Researcher: The target is methylated-DNA--[protein]-cysteine S-methyltransferase from Anaerococcus: MKYAFYKSRIGILKFSYDKKIESISLVKKSNALSERTPATDKVFGQIEEYLRGERKEFTIYDLLEIMGTDFQKEVIKELRNIPYGEKSTYKKVAKNINRKKATRAVANAIGRNPFFIIYPCHRVIRSDGKIGGFAYGVEVKRFLLKLES

The starting antibody Fv, with heavy (HC) and light (LC) chains each numbered sequentially, is: VH: EVQLQESGPSLVKPSQTLSLTCSVTGDSITFNFWSWIRKFPGNKLEYMGYILDTGYAKYHPSLKSRISITRDTSKNQHYLQLSSVTTEDTATYYCANLNFGYWGEGTLVTVSA VL: DIVLTQSPATLSVTPGDSVSLSCRASQSVSYFLHWYQQKSHESPRLLIKYASRSVSGIPSRFSGSGSGTDFTLSINSVETEDFGMYFCQQNLNNPWTFGGGTKLEIK

Predicted structure:
Amino acid sequence: MKYAFYKSRIGILKFSYDKKIESISLVKKSNALSERTPATDKVFGQIEEYLRGERKEFTIYDLLEIMGTDFQKEVIKELRNIPYGEKSTYKKVAKNINRKKATRAVANAIGRNPFFIIYPCHRVIRSDGKIGGFAYGVEVKRFLLKLES
Amino acid sequence: EVQLQESGPSLVKPSQTLSLTCSVTGDSITFNFWSWIRKFPGNKLEYMGYILDTGYAKYHPSLKSRISITRDTSKNQHYLQLSSVTTEDTATYYCANLNFGYWGEGTLVTVSA
Amino acid sequence: DIVLTQSPATLSVTPGDSVSLSCRASQSVSYFLHWYQQKSHESPRLLIKYASRSVSGIPSRFSGSGSGTDFTLSINSVETEDFGMYFCQQNLNNPWTFGGGTKLEIK
């Protein structure tokens, strides 16, 4: 497993990759060797464009690999269907993948999303309108929602 | 509930700098983009640029050498500066947040000798 | 720059008619196409966002459709208050651009 680190407006992005990029996470500091590649540069470039309000759709999904169970992959892929500037709910995501009685399991899978921003878990909120949790803190989630509003 | 109001001179001489202020009242914390748009005679609209609440600004390429969009968050104001104006810059200038559909009232600026 | 071409340039109708206004993009803007109305002596008003999404406070007689390069604003049963200019706007690609407008006027 190799890593690449990029400074961004929301903190340091840690890319984890082997052949393809397997996760992108937000960390407090670089704690390993940073080995940037043309692929990690391209994906980071699109994230930076998004954070500047310049990009609203991504074209780099073929550089990513979603790891996990078939259920986890199904949930993460459904996030892509939530349009920019809109919100969905955990219940609606569960319904859309024909798992309407599995809302808690769907929420857990969303919380384990390996590609925040690109697979837009920040667009999923609670049915009561409350923001819900986020792997990198509610303040980052509020920032991403505000950016798209 | 949110209101935007443009202010500045209505007449500017060629080669001078056009300076406008957008004042925002109401809940400005919901805004992420602060935009400037102008409407030319003949109803042509031009998106001039925007500034994010982070301070990042993006400009129309044709204006990039002459335009500056800045902000003062303590005053809840945004500023447009357009240097080296010509009569072709005569237009009604609006500040806006397009994502929420809020526009200022607009201010006509005439560039003439 | 993405050019948005609106047609017709002018549309003369009687109140009660239903109408469709066209906006065509020079390249795909996906669903990032928005519709504005501007009446005389007023600021533009957002009618439809993201091609087809309703906006709070806008009468239900306004609706939008399309994606990619071909977009339509529909007004069912035009009212006298609807006369004015209509603009489409894209915000997918910088620079963000507006269409040339369609004037809706009384016949």

Modeller: Nothing here is measured; all structures and binding effects are predictions.

Researcher: Is the mutant with HC L52N and N99L plus LC F32W and W96H worth synthesizing for tighter binding?

Modeller: HC L52 rests against target R52, and HC N99 hydrogen-bonds to target S149's backbone. LC F32 covers target K56, E57 and Y84, while LC W96 grazes target G53 and K56. No, predicted binding is worse. No reliable pose emerges to show which edit hurts.

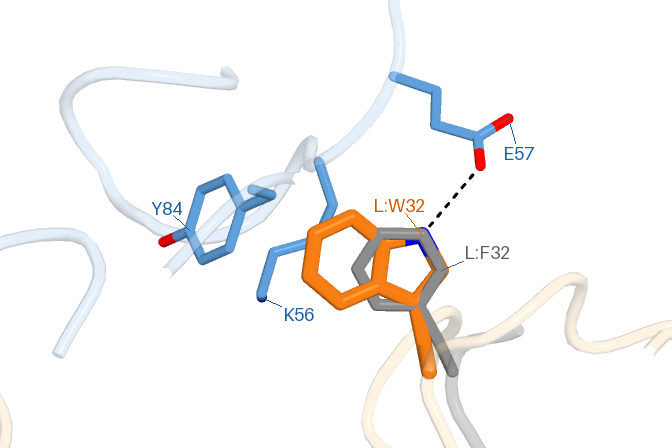
LC F32W, old side chain gray and new orange, with target K56, E57 and Y84 in blue. Dashes in these pictures mark polar contacts in a single prediction; the text goes by what most predictions agree on, which may be fewer bonds.

Researcher: Would ordering HC F33S and Y56L give me a better binder?

Modeller: HC F33 brushes target G53 and L147; HC Y56 lies against target R52 and E54, hydrogen-bonding to the latter. No, expect a worse binder. Its placement is uncertain, but leucine cannot supply that hydrogen bond.

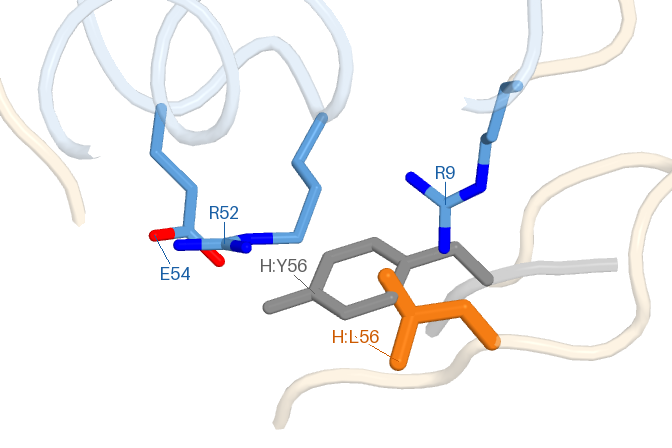
HC Y56L, overlaid near target R9, R52 and E54.

Researcher: Is binding gained or reduced with HC F33W and F100H plus LC F32S and W96I?

Modeller: Only LC F32 has substantial contacts, with target K56, E57 and Y84. Predicted binding is reduced. The pose is unresolved, though serine plausibly leaves that patch uncovered.

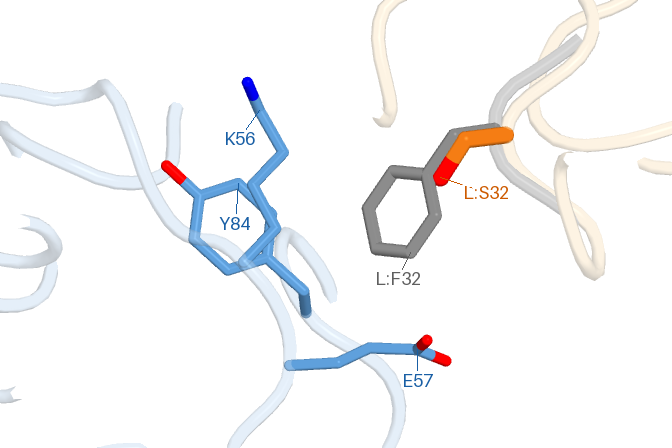
LC F32S, overlaid near target K56, E57 and Y84.

Researcher: Do HC F31W and Y50K make the binder stickier?

Modeller: HC F31 skims target K146, and HC Y50 hydrogen-bonds to target R52's backbone. No, it is modelled as less sticky, without a dependable pose. That arginine might repel the new lysine.

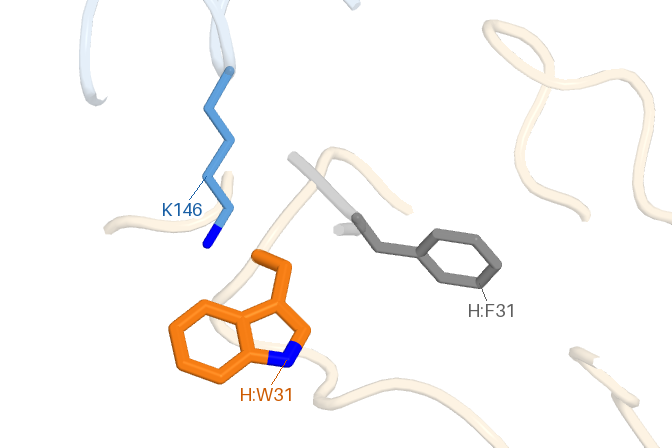
HC F31W, overlaid near target K146.

Researcher: Is HC N32S and F100L with LC L92K worth making?

Modeller: All three touch lightly: HC N32 at target K146 and L147, HC F100 at target S149, and LC L92 at target E54, K56 and E57. No, expect weaker binding. The pose is uncertain, and such faint contacts don't explain the loss.

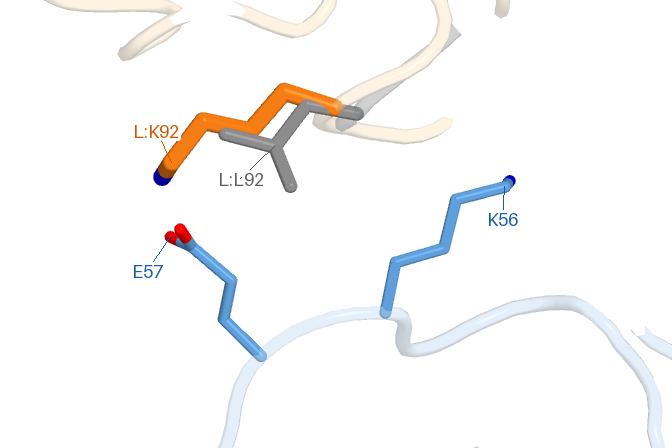
LC L92K, overlaid near target K56 and E57.

Researcher: Would HC F31Y with LC N94F give me a better binder than the starting design?

Modeller: HC F31 only grazes target K146, as LC N94 does target E54. Yes, a far better predicted binder, which becomes the running best. HC Y31 settles against target F143, while LC F94 finds no lasting contact. Aromatic packing may explain the gain, though neither edit is tested alone.

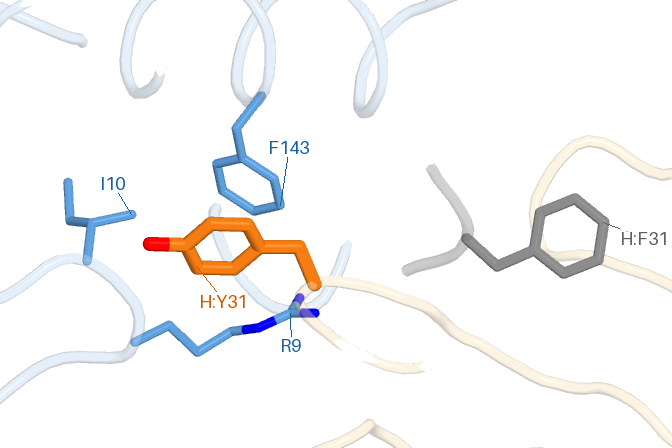
HC F31Y, overlaid near target R9, I10 and F143.

Researcher: Is binding gained or reduced on adding HC N32D with LC K49Q, Y50H and R53K?

Modeller: HC N32 hydrogen-bonds to target K146, and framework residue LC K49 brushes target S149. LC Y50 contacts target Y84, G85 and E148; LC R53 bonds to target G85's backbone and pairs with E86. Predicted binding is greatly reduced. No clear pose forms; histidine may be too short to replace tyrosine's bond to target E148's backbone.

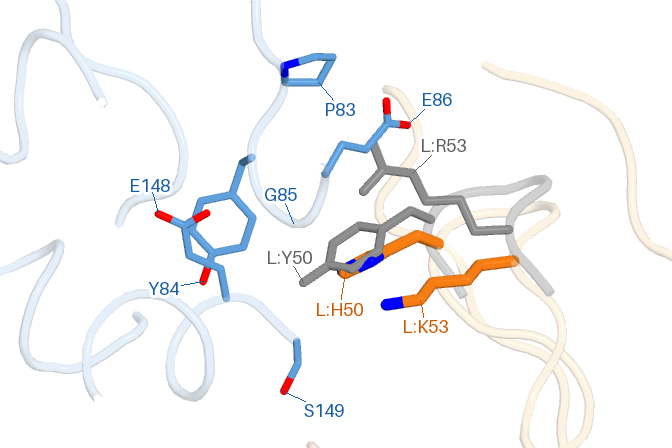
LC Y50H and R53K with target Y84, G85, E86 and E148.

Researcher: Do HC F33Q and Y56E with LC S30D and R53H make it stickier?

Modeller: HC F33 now packs against target R52, G53 and L147, and HC Y56 against target R52. LC S30 skims target E57; LC R53 pairs with target E86. No, it is computed to be far less sticky. Placement is unreliable, but adding acids near target glutamates while removing a salt bridge could hurt.

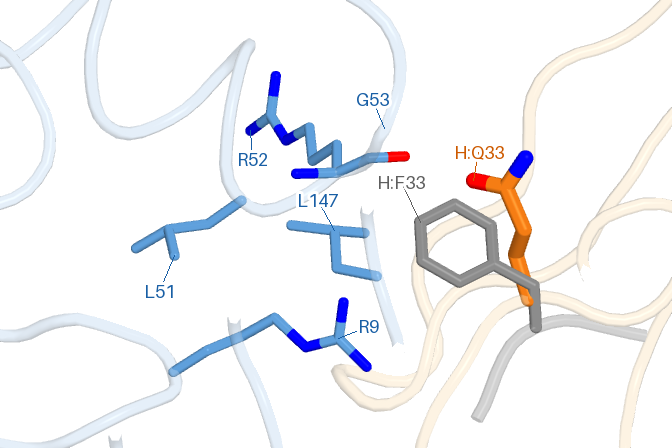
HC F33Q, overlaid near target R52, G53 and L147.

Researcher: Is the mutant with HC F33I and L98H plus LC S30K worth synthesizing?

Modeller: HC F33 spans target R52, G53 and L147, whereas HC L98 hardly reaches target L147, and LC S30 hardly reaches target E57. Yes, predicted binding is far stronger, making this the running best. HC I33 retains target R52. In CDR-H3, HC H98 packs against target L147 and hydrogen-bonds to its backbone and K146's. LC K30 forms a salt bridge with target E57. HC N32's backbone also bonds to target R9, and HC Y50 gains packing against target R52. Turning glancing contacts into polar pairings probably helps, though the edits share credit.

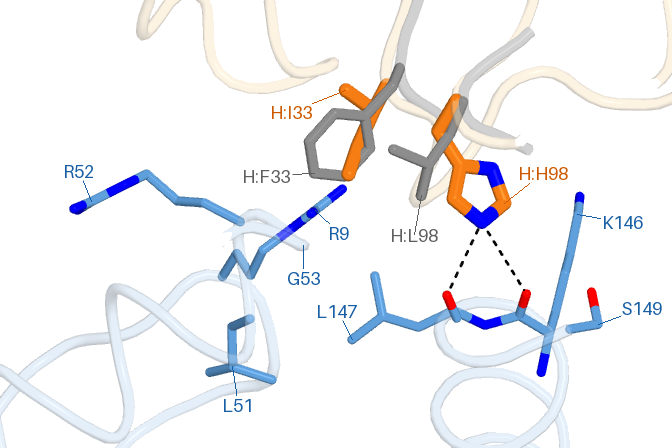
HC F33I and L98H with target R52, G53, K146 and L147.

Researcher: Would ordering HC N32F and Y50S improve on that?

Modeller: HC N32 hydrogen-bonds to target R9 and K146; HC Y50 bonds and packs with target R52 and E54. No, expect a worse binder. HC F32 meets target F143, K146 and L147, and HC K58 bonds to target R52's backbone, but HC S50 loses touch. HC Y31, I33 and H98 also shed contacts, apparently outweighing the gains.

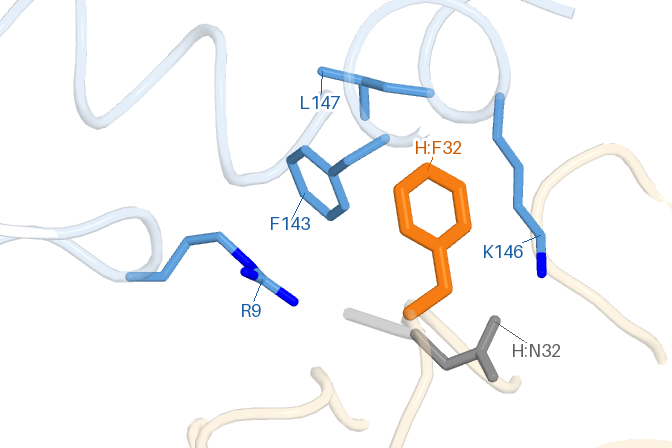
HC N32F with target R9, F143, K146 and L147.

Researcher: Is binding gained or reduced with HC Y56L and N99D plus LC Y31F and Y50L?

Modeller: HC Y56 leans on target R52. HC N99, LC Y31 and LC Y50 hydrogen-bond to the target backbone at S149, Y84 and E148, respectively. Predicted binding is sharply reduced. The pose is unresolved, but losing both light-chain hydroxyls is a plausible cause.

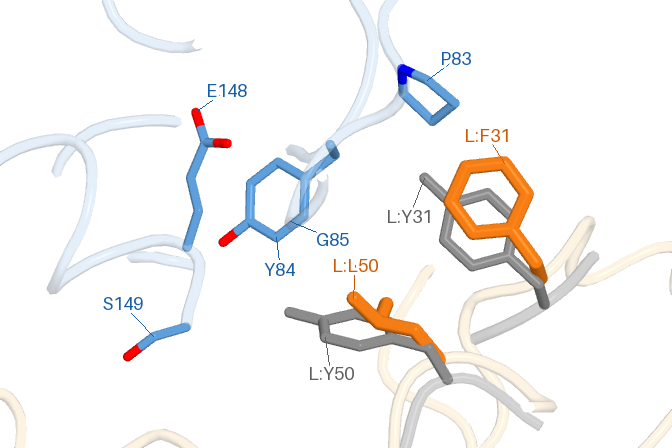
LC Y50L and Y31F with target P83, Y84, G85 and E148.

Researcher: Do HC I33H and H98K with LC F94H and W96Y make it stickier?

Modeller: HC I33 touches target R52, and HC H98 holds target K146 and L147. LC W96 packs against target E54, which LC F94 grazes. No, it is modelled as much less sticky, in a shifted pose. HC H33 meets target L147, LC H94 has no stable contact, and LC Y96 bonds to target G53 and K56. HC K98 also bonds to target G53, but sits near positive K56. That repulsion, with the lost histidine bonds and HC Y50's release of target E54, may explain the drop.

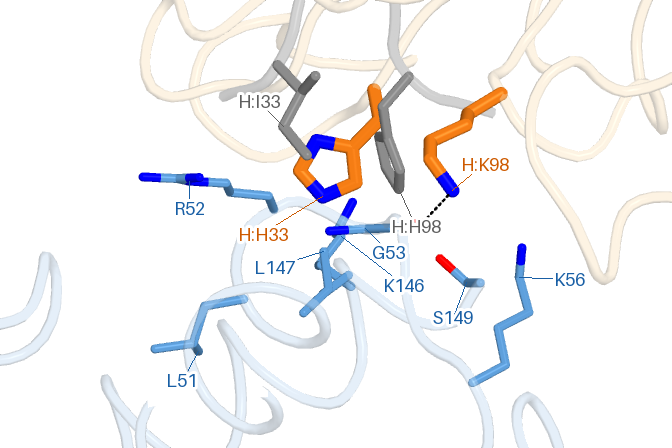
HC H98K and I33H with target R52, G53, K56 and L147.

Researcher: Is HC I33F and K58N with LC K30S and W96Y worth making?

Modeller: HC I33 contacts target R52, and LC W96 target E54. HC K58 and LC K30 form salt bridges with target E54 and E57, respectively. No, expect far weaker binding. There is no trustworthy pose, but neutralizing both lysines probably costs those bridges.

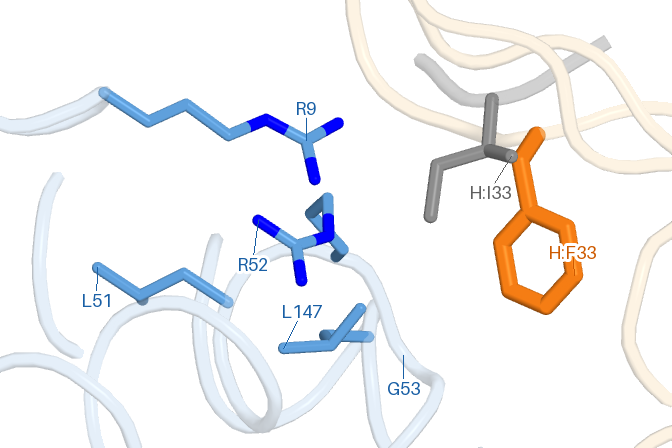
HC I33F with target R52, G53 and L147.

Researcher: Would HC H98Y with LC Y31P, F32Y and Y50W give me a better binder?

Modeller: HC H98 bonds to target K146 and L147; the light-chain rings cover target K56 and P83 through G85. No, a far worse binder is predicted. Its placement is unclear; reshaping these side chains may disrupt their bonds to the target backbone.

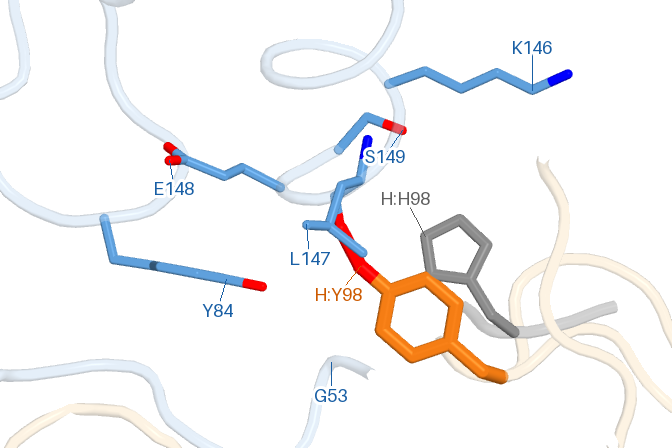
HC H98Y with target K146, L147 and E148.

Researcher: Is binding gained or reduced with HC L52W, D53W and H98W?

Modeller: HC L52 packs against target R9 and R52, HC D53 pairs with target R9, and HC H98 holds target K146 and L147. Computed binding is heavily reduced, with no settled pose. The tryptophans may crowd the interface while sacrificing a salt bridge.

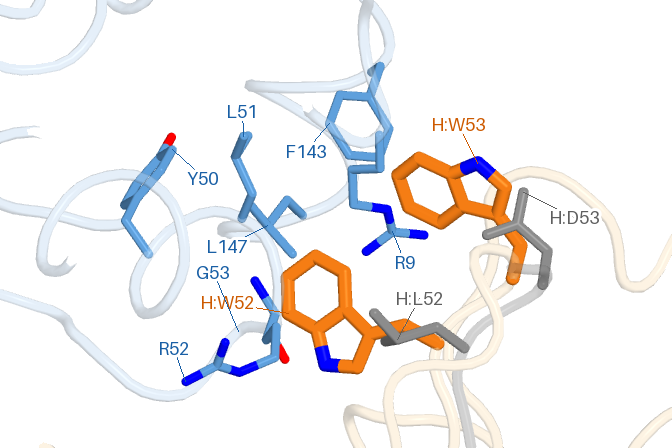
HC L52W and D53W, overlaid near target R9 and R52.

Researcher: Do HC Y50D and K58H with LC Y50Q make it stickier?

Modeller: HC Y50 grips target R52 and E54, HC K58 pairs with that glutamate, and LC Y50 contacts target Y84, G85 and E148. No, expect it to be far less sticky. The geometry is uncertain, but losing two rings and placing an acid near target E54 could both contribute.

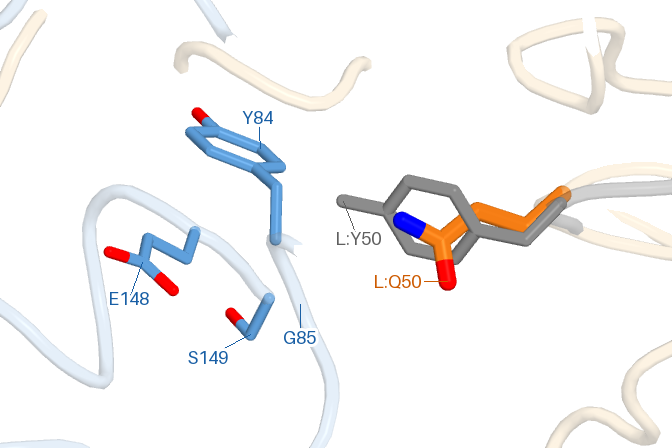
LC Y50Q with target Y84, G85 and E148.

Researcher: Is the mutant with HC T30R, N32D, K58R and G101E worth synthesizing?

Modeller: HC T30 and G101 lack stable contacts. HC N32 bonds to target R9 and K146, and HC K58 pairs with target E54. Yes, predicted binding improves, and this becomes the running best. HC R58 keeps the salt bridge, despite nearing positive target R52. HC R30 and D32 only brush the target, and HC E101 makes no lasting contact. HC T54 gains packing against target R9, and LC F94 against target E54, while HC Y31 loses target F143. These mixed changes don't clearly explain the improvement.

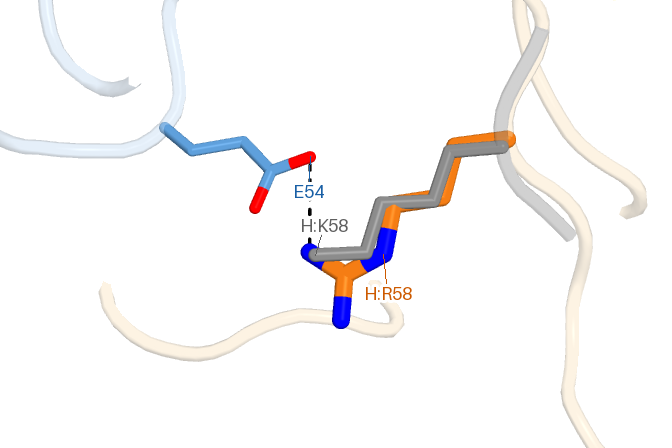
HC K58R with target E54.

Researcher: Which design is best overall?

Modeller: That one, predicted to bind far better than the start, with a confidently modelled interface. It carries HC T30R, F31Y, N32D, F33I, K58R, L98H and G101E, plus LC S30K and N94F: VH: EVQLQESGPSLVKPSQTLSLTCSVTGDSIRYDIWSWIRKFPGNKLEYMGYILDTGYARYHPSLKSRISITRDTSKNQHYLQLSSVTTEDTATYYCANHNFEYWGEGTLVTVSA VL: DIVLTQSPATLSVTPGDSVSLSCRASQSVKYFLHWYQQKSHESPRLLIKYASRSVSGIPSRFSGSGSGTDFTLSINSVETEDFGMYFCQQNLNFPWTFGGGTKLEIK

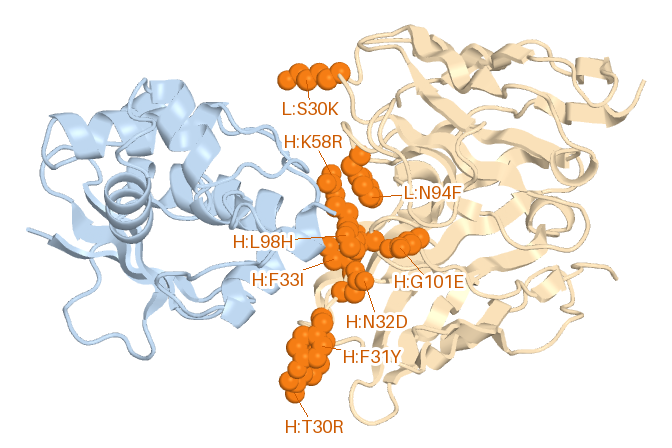
The final complex, target pale blue and binder pale orange, with side chains changed from the start as orange spheres.

Researcher: What does this target want from a binder?

Modeller: The predictions favor complementary charges: positive HC 58 and LC 30 facing target E54 and E57, and acidic HC 53 and 27 facing target R9 and K146. They favor hydrogen bonds to the target backbone, from HC H98, HC N99 and LC Y50 along target K146 to S149, and from LC Y31 and R53 at target Y84 and G85. Packing comes from HC I33, Y50, L52 and Y56 around target R52, LC F32 at target K56 and Y84, and LC F94 and W96 at target E54.

Because edits come in groups, individual preferences remain inferences. Still, the predictions argue against stripping the bonding tyrosines' hydroxyls, neutralizing salt bridges, or replacing HC H98 with lysine or a larger ring.